# Side-chain substitutions in a minibinder against an AraC effector-binding domain

## The starting design

The target was an AraC effector-binding domain-containing protein from Cellulomonas, and the binder was a 93-residue helical minibinder.

Target sequence: MDIEQVELPTTTVAVVHERVPMDALSAFYDRAYRQVQETLGAAGVPPTGPAIGWYGEMPSDTADVAAGFAVPPDAVVDGLELLTLAGGSAVVGVHRGPYDRLPDAWSTVVAWCREQGVQGRGDFWEEYVTDPDPGGDPEQNVTRLVLPLL

Starting binder: SLVKKVLKLVKKMMKIARKLPKDDIAFVFVLYYAYNMLQDVLKKLEESEDADDEETKAEKKKLKKLLKKIEKYEEDGGENEEELDEIFDLLDQ

Structure prediction before any mutation:
Amino acid sequence: MDIEQVELPTTTVAVVHERVPMDALSAFYDRAYRQVQETLGAAGVPPTGPAIGWYGEMPSDTADVAAGFAVPPDAVVDGLELLTLAGGSAVVGVHRGPYDRLPDAWSTVVAWCREQGVQGRGDFWEEYVTDPDPGGDPEQNVTRLVLPLL
Amino acid sequence: SLVKKVLKLVKKMMKIARKLPKDDIAFVFVLYYAYNMLQDVLKKLEESEDADDEETKAEKKKLKKLLKKIEKYEEDGGENEEELDEIFDLLDQ
Repeated sequence: MDIEQVELPTTTVAVVHERVPMDALSAFYDRAYRQVQETLGAAGVPPTGPAIGWYGEMPSDTADVAAGFAVPPDAVVDGLELLTLAGGSAVVGVHRGPYDRLPDAWSTVVAWCREQGVQGRGDFWEEYVTDPDPGGDPEQNVTRLVLPLL
Repeated sequence: SLVKKVLKLVKKMMKIARKLPKDDIAFVFVLYYAYNMLQDVLKKLEESEDADDEETKAEKKKLKKLLKKIEKYEEDGGENEEELDEIFDLLDQ
């Protein structure tokens, strides 16, 4: 797994943002991405990047989560929240493989951070570079794991 | 004291981790943030003017032991109950 420390630009993400129980997270993502895609489509606002799943803090029995797409920083989208993901130093891991191995991939990223002596700032997110294809090979999915640093 | 406050918070975090599925991203991050909090307070003790004080030395030794045990617990997949019991024993001292 490729892991490196990089400098990220500041990005704007159009999202549905909620605090949800951990056992409701899958249902939240299904509803949230559908709502964001429909709203952006109706507004004529093109996404500028892949789907993003963002966590605002350490999860517990609930999670502070946002699901959506990057948009131009001056976009106006009624019915969605515009979330600013502040740029700066971050650790990025590139996971190639099924989504059900993402927790193992995150474990690798945080072990790398521990070895390097760097710490996350609190929030973190996934960028789903490849869209799931019902007829495709899950081993070819590409997900970027992004941990912004203090 | 700062060390006592951090140990109480880490104990709460480890109780959460115990209840979480071990293949859940939440488990990974709860352990990571608990580790970071212990690391931060250890760094502060190492940089303090009282670093050679006997009480401070004992606190640093306990924090270093906790860091190693949490790392081992994660490496073993969070399924080793004896390792987890040892972590709680240290947190309760």

All structures and outcomes described here were computed, and none was tested experimentally.

The binder's second helix formed most of the interface. Its I25, V28, F29 and Y32 covered a hydrophobic patch that included target W106, V110, F124 and L147, while Y32 and Y33 hydrogen-bonded to the target backbone. Binder N36 and D40 met target Q119, and E74, on the third helix, formed a salt bridge with target R114. Each round was compared with the parent, the best design up to that point.

## V to Y at position 30 and Y to M at position 33

With these substitutions in place, the binder was predicted to perform far worse than the parent, and could not be placed reliably on the target. Both original residues had rested against target M58, and Y33 had also bonded to the backbone of G122. Methionine cannot replace that hydroxyl, and tyrosine may have been too bulky at position 30.

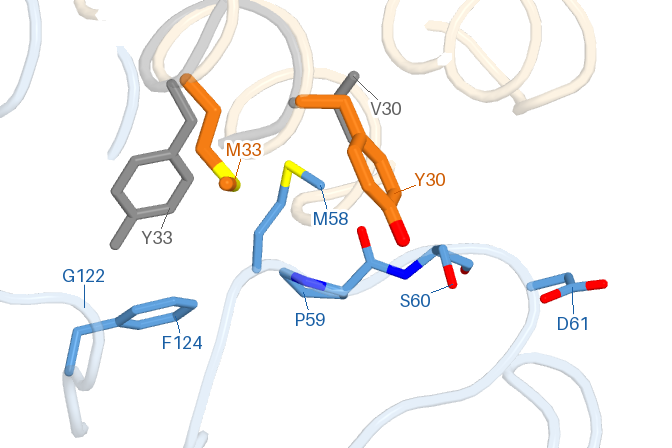
Substitutions at positions 30 and 33, overlaid on the parent's pose near target M58 and G122, with old side chains gray, new ones orange and target residues blue. In every panel, a dashed line is a polar contact in that particular model; the discussion ignores those that don't recur across predictions.

## D to S at position 24 and F to M at position 29

Introduced together, these substitutions tightened predicted binding and were carried forward. Binder M29 still met target W106, V110 and F124, though no longer L147, while loop residue S24 only grazed P103. Binder I25 gained target L102 and P103, and Y32 gained R114. Flexible methionine may have let the helix settle more closely, although removing the aspartate could also have helped.

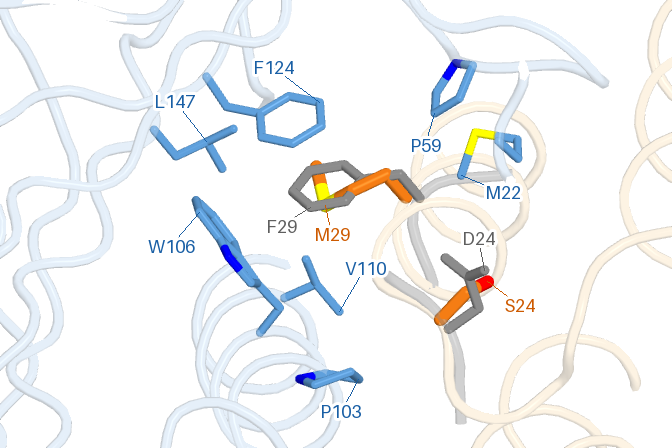
Binder S24 and M29 with target P103, W106, V110 and F124.

## D to A at position 40 and E to D at position 71

This variant was predicted to bind less well. Alanine removed the hydrogen bond from binder position 40 to target Q119, and a new salt bridge from D71, on the third helix, to target R114 apparently did not compensate.

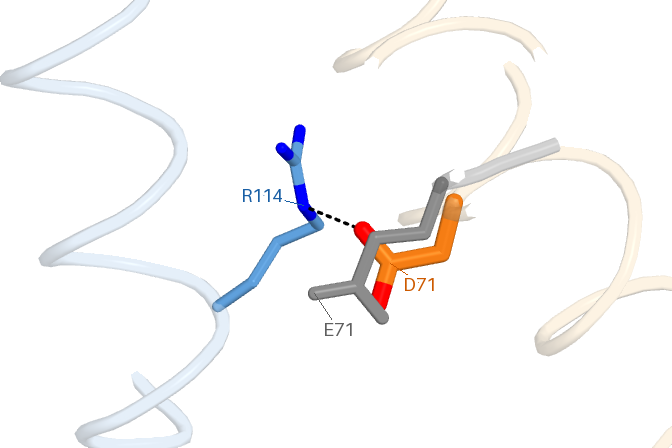
E to D at position 71, beside target R114.

## S to R at position 24 and Y to L at position 35

The prediction for this pair: a much worse binder. Binder R24 remained peripheral and L35 still touched target R114, but V28 lost target V110. An aromatic face may suit the flat, charged end of arginine better than leucine does, though the contacts left the size of the decline unexplained.

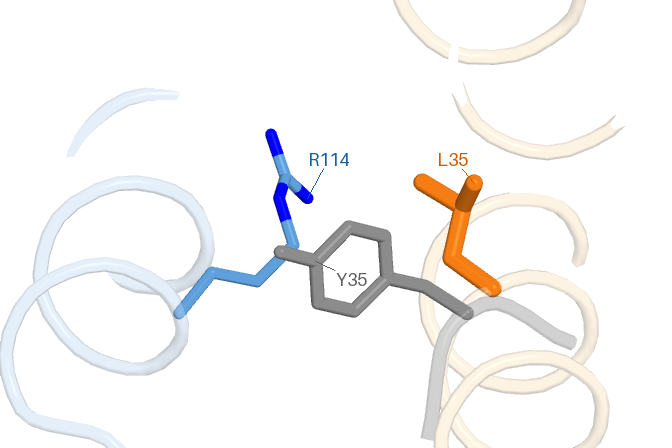
Y to L at position 35, beside target R114.

## Y to H at position 32 and E to N at position 74

These changes sharply lowered predicted affinity. Binder Y32 had contacted target V110, C113, R114 and L147 and bonded to the backbone of V118 and G120; the smaller, more polar histidine retained only V110. Neutral N74 lost both the salt bridge to target R114 and a hydrogen bond to S107. Either loss could have been costly.

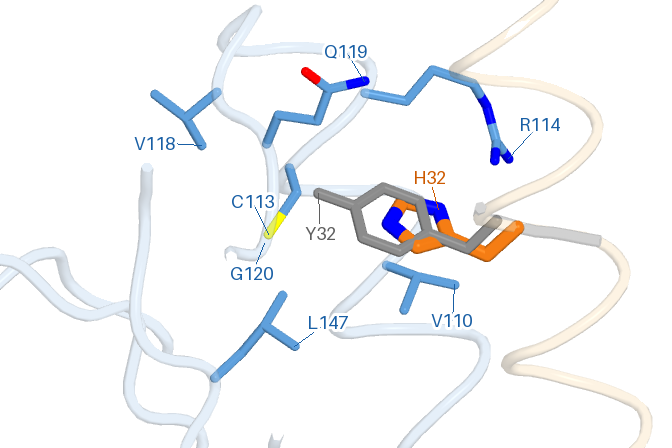
Y to H at position 32, among target V110, C113, R114 and L147.

## V to F at position 28 and N to S at position 36

Carrying this pair, the binder fell far below the parent in predicted binding. Binder F28 met target P103 and S107 but left W106 and V110, suggesting that the ring did not fit where valine had. The shorter S36 only brushed target Q119, and the hydrogen bonds from binder D40 and E74 disappeared.

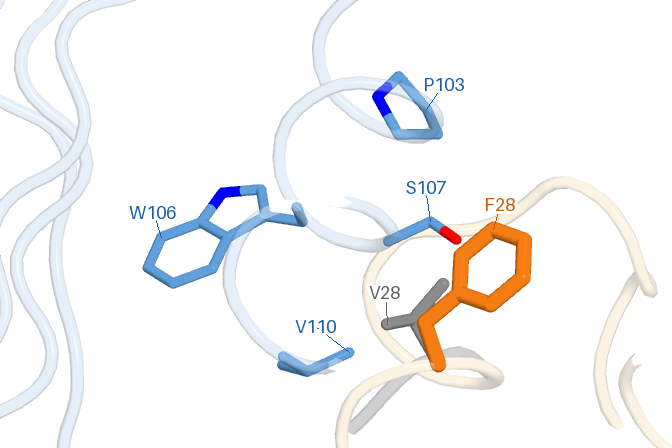
V to F at position 28, near target P103, W106, S107 and V110.

## D to W at position 23 and D to T at position 40

Built into the parent, these substitutions greatly loosened predicted binding. Binder T40 kept the hydrogen bond to target Q119, and W23 was as marginal to target P103 as aspartate had been. The contacts did not account for the result.

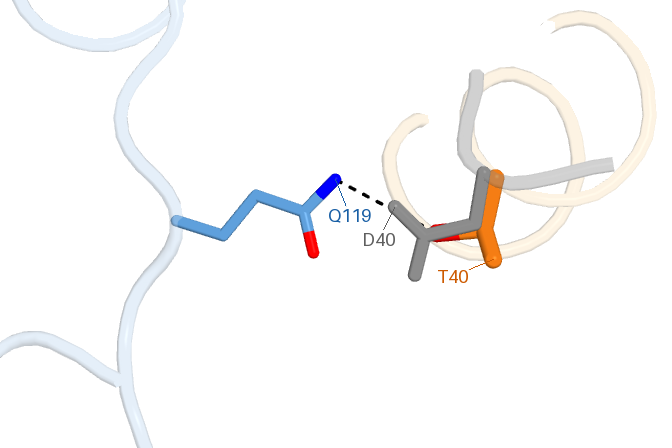
D to T at position 40, beside target Q119.

## L to S at position 20 and M to L at position 29

The resulting variant was predicted to bind far worse and had no dependable bound arrangement. Binder L20 had only skimmed target M22 and S60, whereas M29 had sat against W106, V110 and F124. Branched leucine may have fitted that patch poorly, or serine may have unsettled the binder's loop.

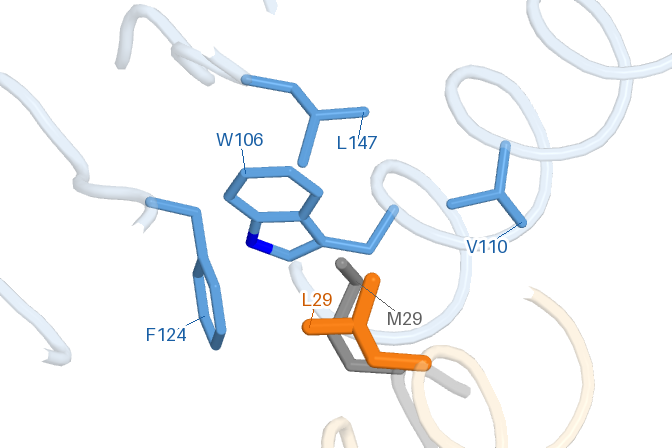
M to L at position 29, with target W106, V110 and F124.

## Y to E at position 32 and N to R at position 36

The computed result: a far weaker binder. Binder E32 formed a salt bridge with target R114, and R36 bonded to the backbone of V118. However, position 32 lost target C113, L147 and its backbone bonds, and binder V28, V30 and Y33 also lost contacts. The new polar interactions seemed a poor exchange for hydrophobic packing.

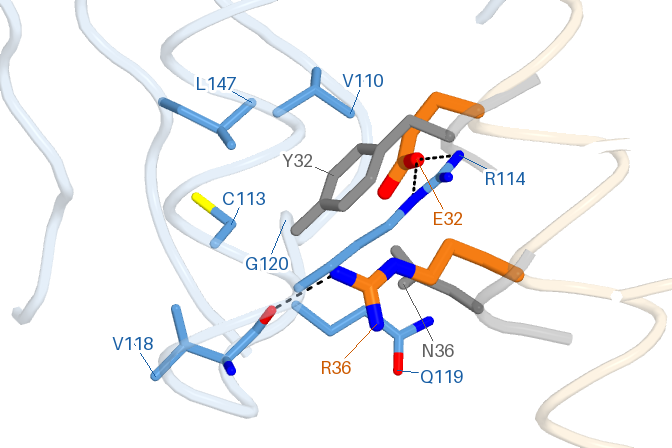
Binder E32 and R36 near target V110, R114, V118 and Q119.

## N to Q at position 36 and D to N at position 40

The effect of this pair was to lower predicted affinity. Both binder residues still engaged target Q119, and the longer Q36 added a bond to the backbone of G120. Binder V28 lost target V110, but the contacts offered no clear explanation.

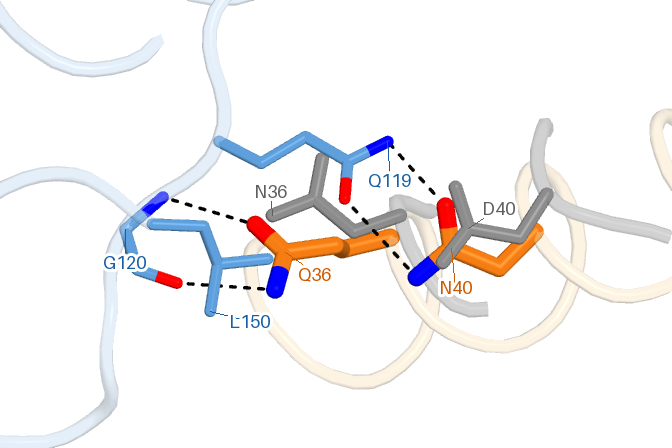
Binder Q36 and N40 beside target Q119 and G120.

## Y to R at position 35 and E to R at position 71

With both arginines in place, the binder was predicted to underperform the parent by a wide margin. Binder R35 brought positive charge close to target R114, R71 made no lasting contact, and neighbouring Y32 lost R114 and its bond to V118. Charge repulsion was a plausible cause.

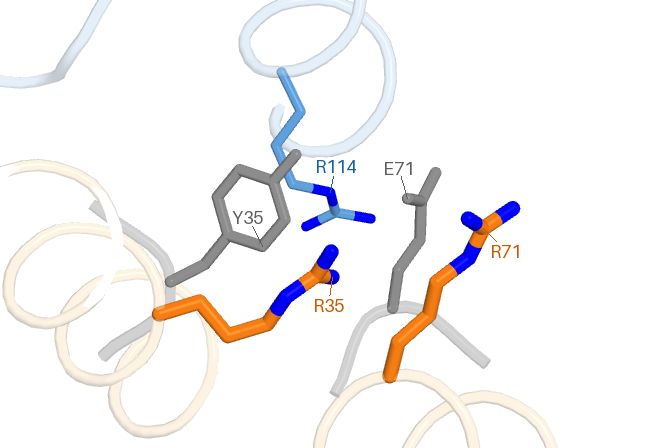
Arginines at binder positions 35 and 71, with target R114.

## A to L at position 26 and Y to L at position 32

Added to the parent, these substitutions markedly weakened predicted binding. Binder L26 exchanged target P59 for M22, L25, Y55 and M58, while L32 kept only V110 and binder M29 lost it. Leucine probably lacked the reach needed at position 32, and extra bulk at 26 may have shifted the helix.

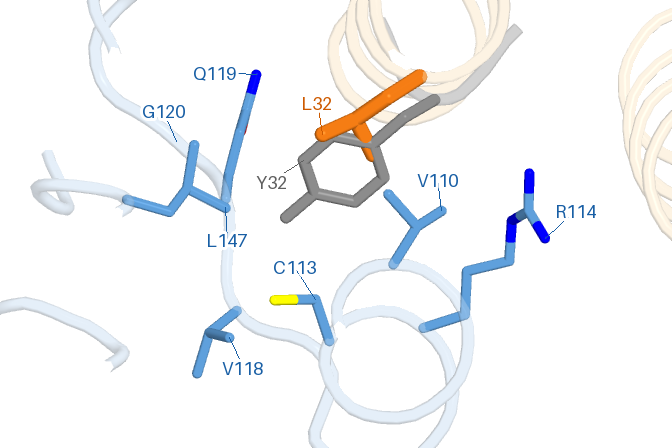
Y to L at position 32, among target V110, C113, R114 and L147.

## F to Q at position 27 and Y to F at position 32

This variant was predicted to bind better and became the parent. Binder F32 preserved the contacts with target V110, C113, R114 and L147 without tyrosine's backbone bonds, suggesting that the ring mattered more than the hydroxyl. Binder Y33 and N36 gained contact with target G120, while D40 lost its bond to Q119. Position 27 had no persistent target contact before or after, although an indirect contribution remained possible.

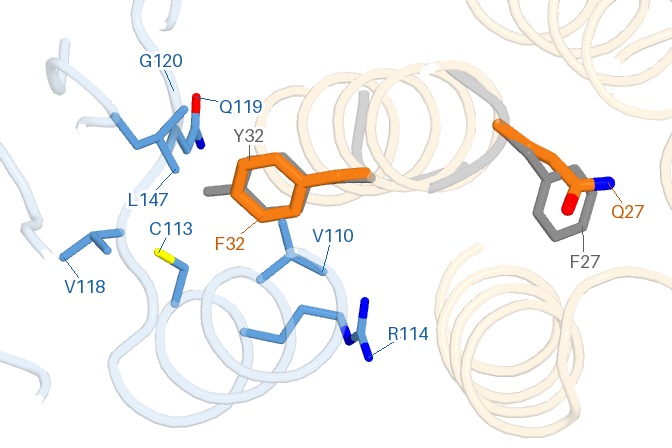
Binder Q27 and F32, with target V110, C113, R114 and L147.

## L to E at position 9 and N to Q at position 36

The prediction here: essentially no change in binding, so the parent was retained. Binder position 9, on the first helix, stayed off the interface. Like asparagine, Q36 lay against target Q119 and bonded to the backbone of G120.

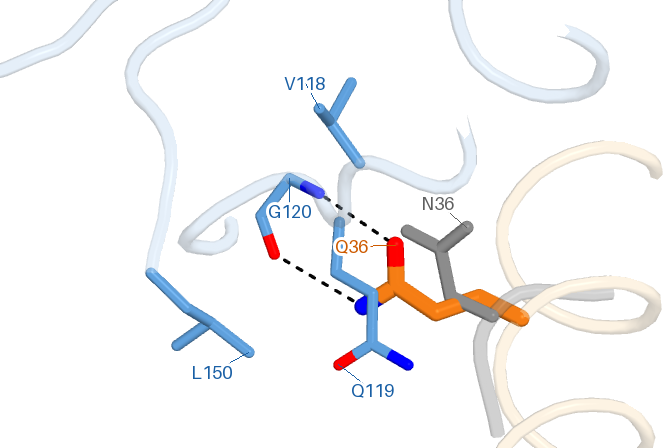
N to Q at position 36, beside target Q119 and G120.

## N to Q at position 36 and E to K at position 79

These substitutions left predicted affinity about the same and were not kept. Binder Q36 again reproduced asparagine's contacts, and loop position 79 engaged the target with neither charge. Either amide therefore appeared acceptable at position 36 in this parent.

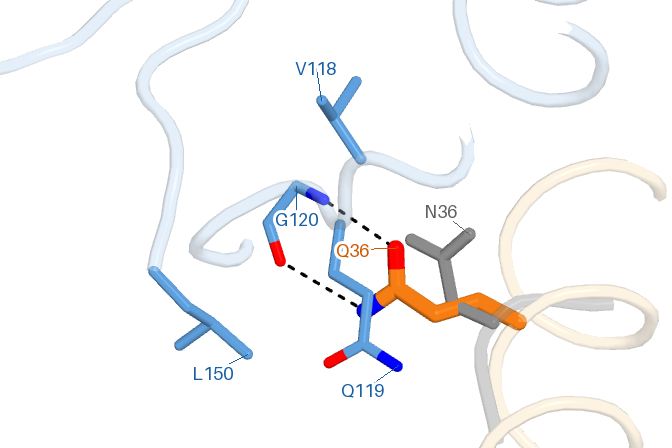
N to Q at position 36, near target V118, Q119 and G120.

## The final design

The best design combined D to S at position 24, F to Q at position 27, F to M at position 29 and Y to F at position 32. It was predicted to bind far better than the starting design, with a confidently modelled interface.

Final binder: SLVKKVLKLVKKMMKIARKLPKDSIAQVMVLFYAYNMLQDVLKKLEESEDADDEETKAEKKKLKKLLKKIEKYEEDGGENEEELDEIFDLLDQ

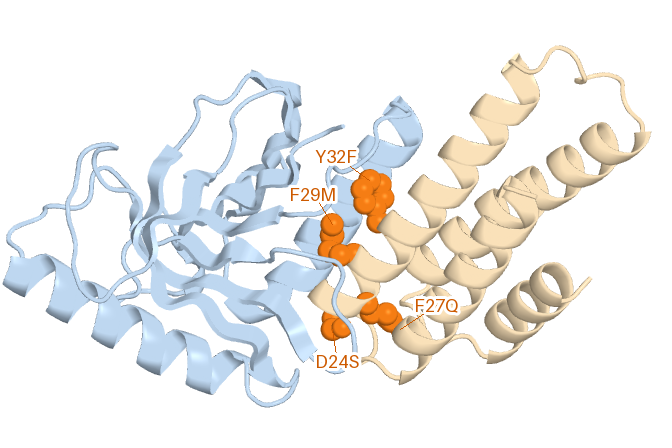
The final complex, with the target pale blue, the binder pale orange and side chains that differ from the start as orange spheres.

## What the predictions favored

Because substitutions came in pairs, preferences at individual positions remained inferences. The predictions favored a hydrophobic helix face, with binder I25, a compact V28 and a flexible M29 over target W106 and its neighbours. Position 32 suited a large hydrophobic ring spanning target V110, C113, R114 and L147; variants with histidine, glutamate or leucine there all fared much worse.

Around this core, the favored design kept small residues at binder positions 26 and 30 near target P59, Y33 against M58 and G122, and an amide at position 36 for Q119 and G120. Target R114 was met by binder Y35 and the acidic E71, E74 and E75. The predictions argued against positive charge near R114, added bulk at positions 26, 28 and 30, and trading hydrophobic packing for extra polar bonds.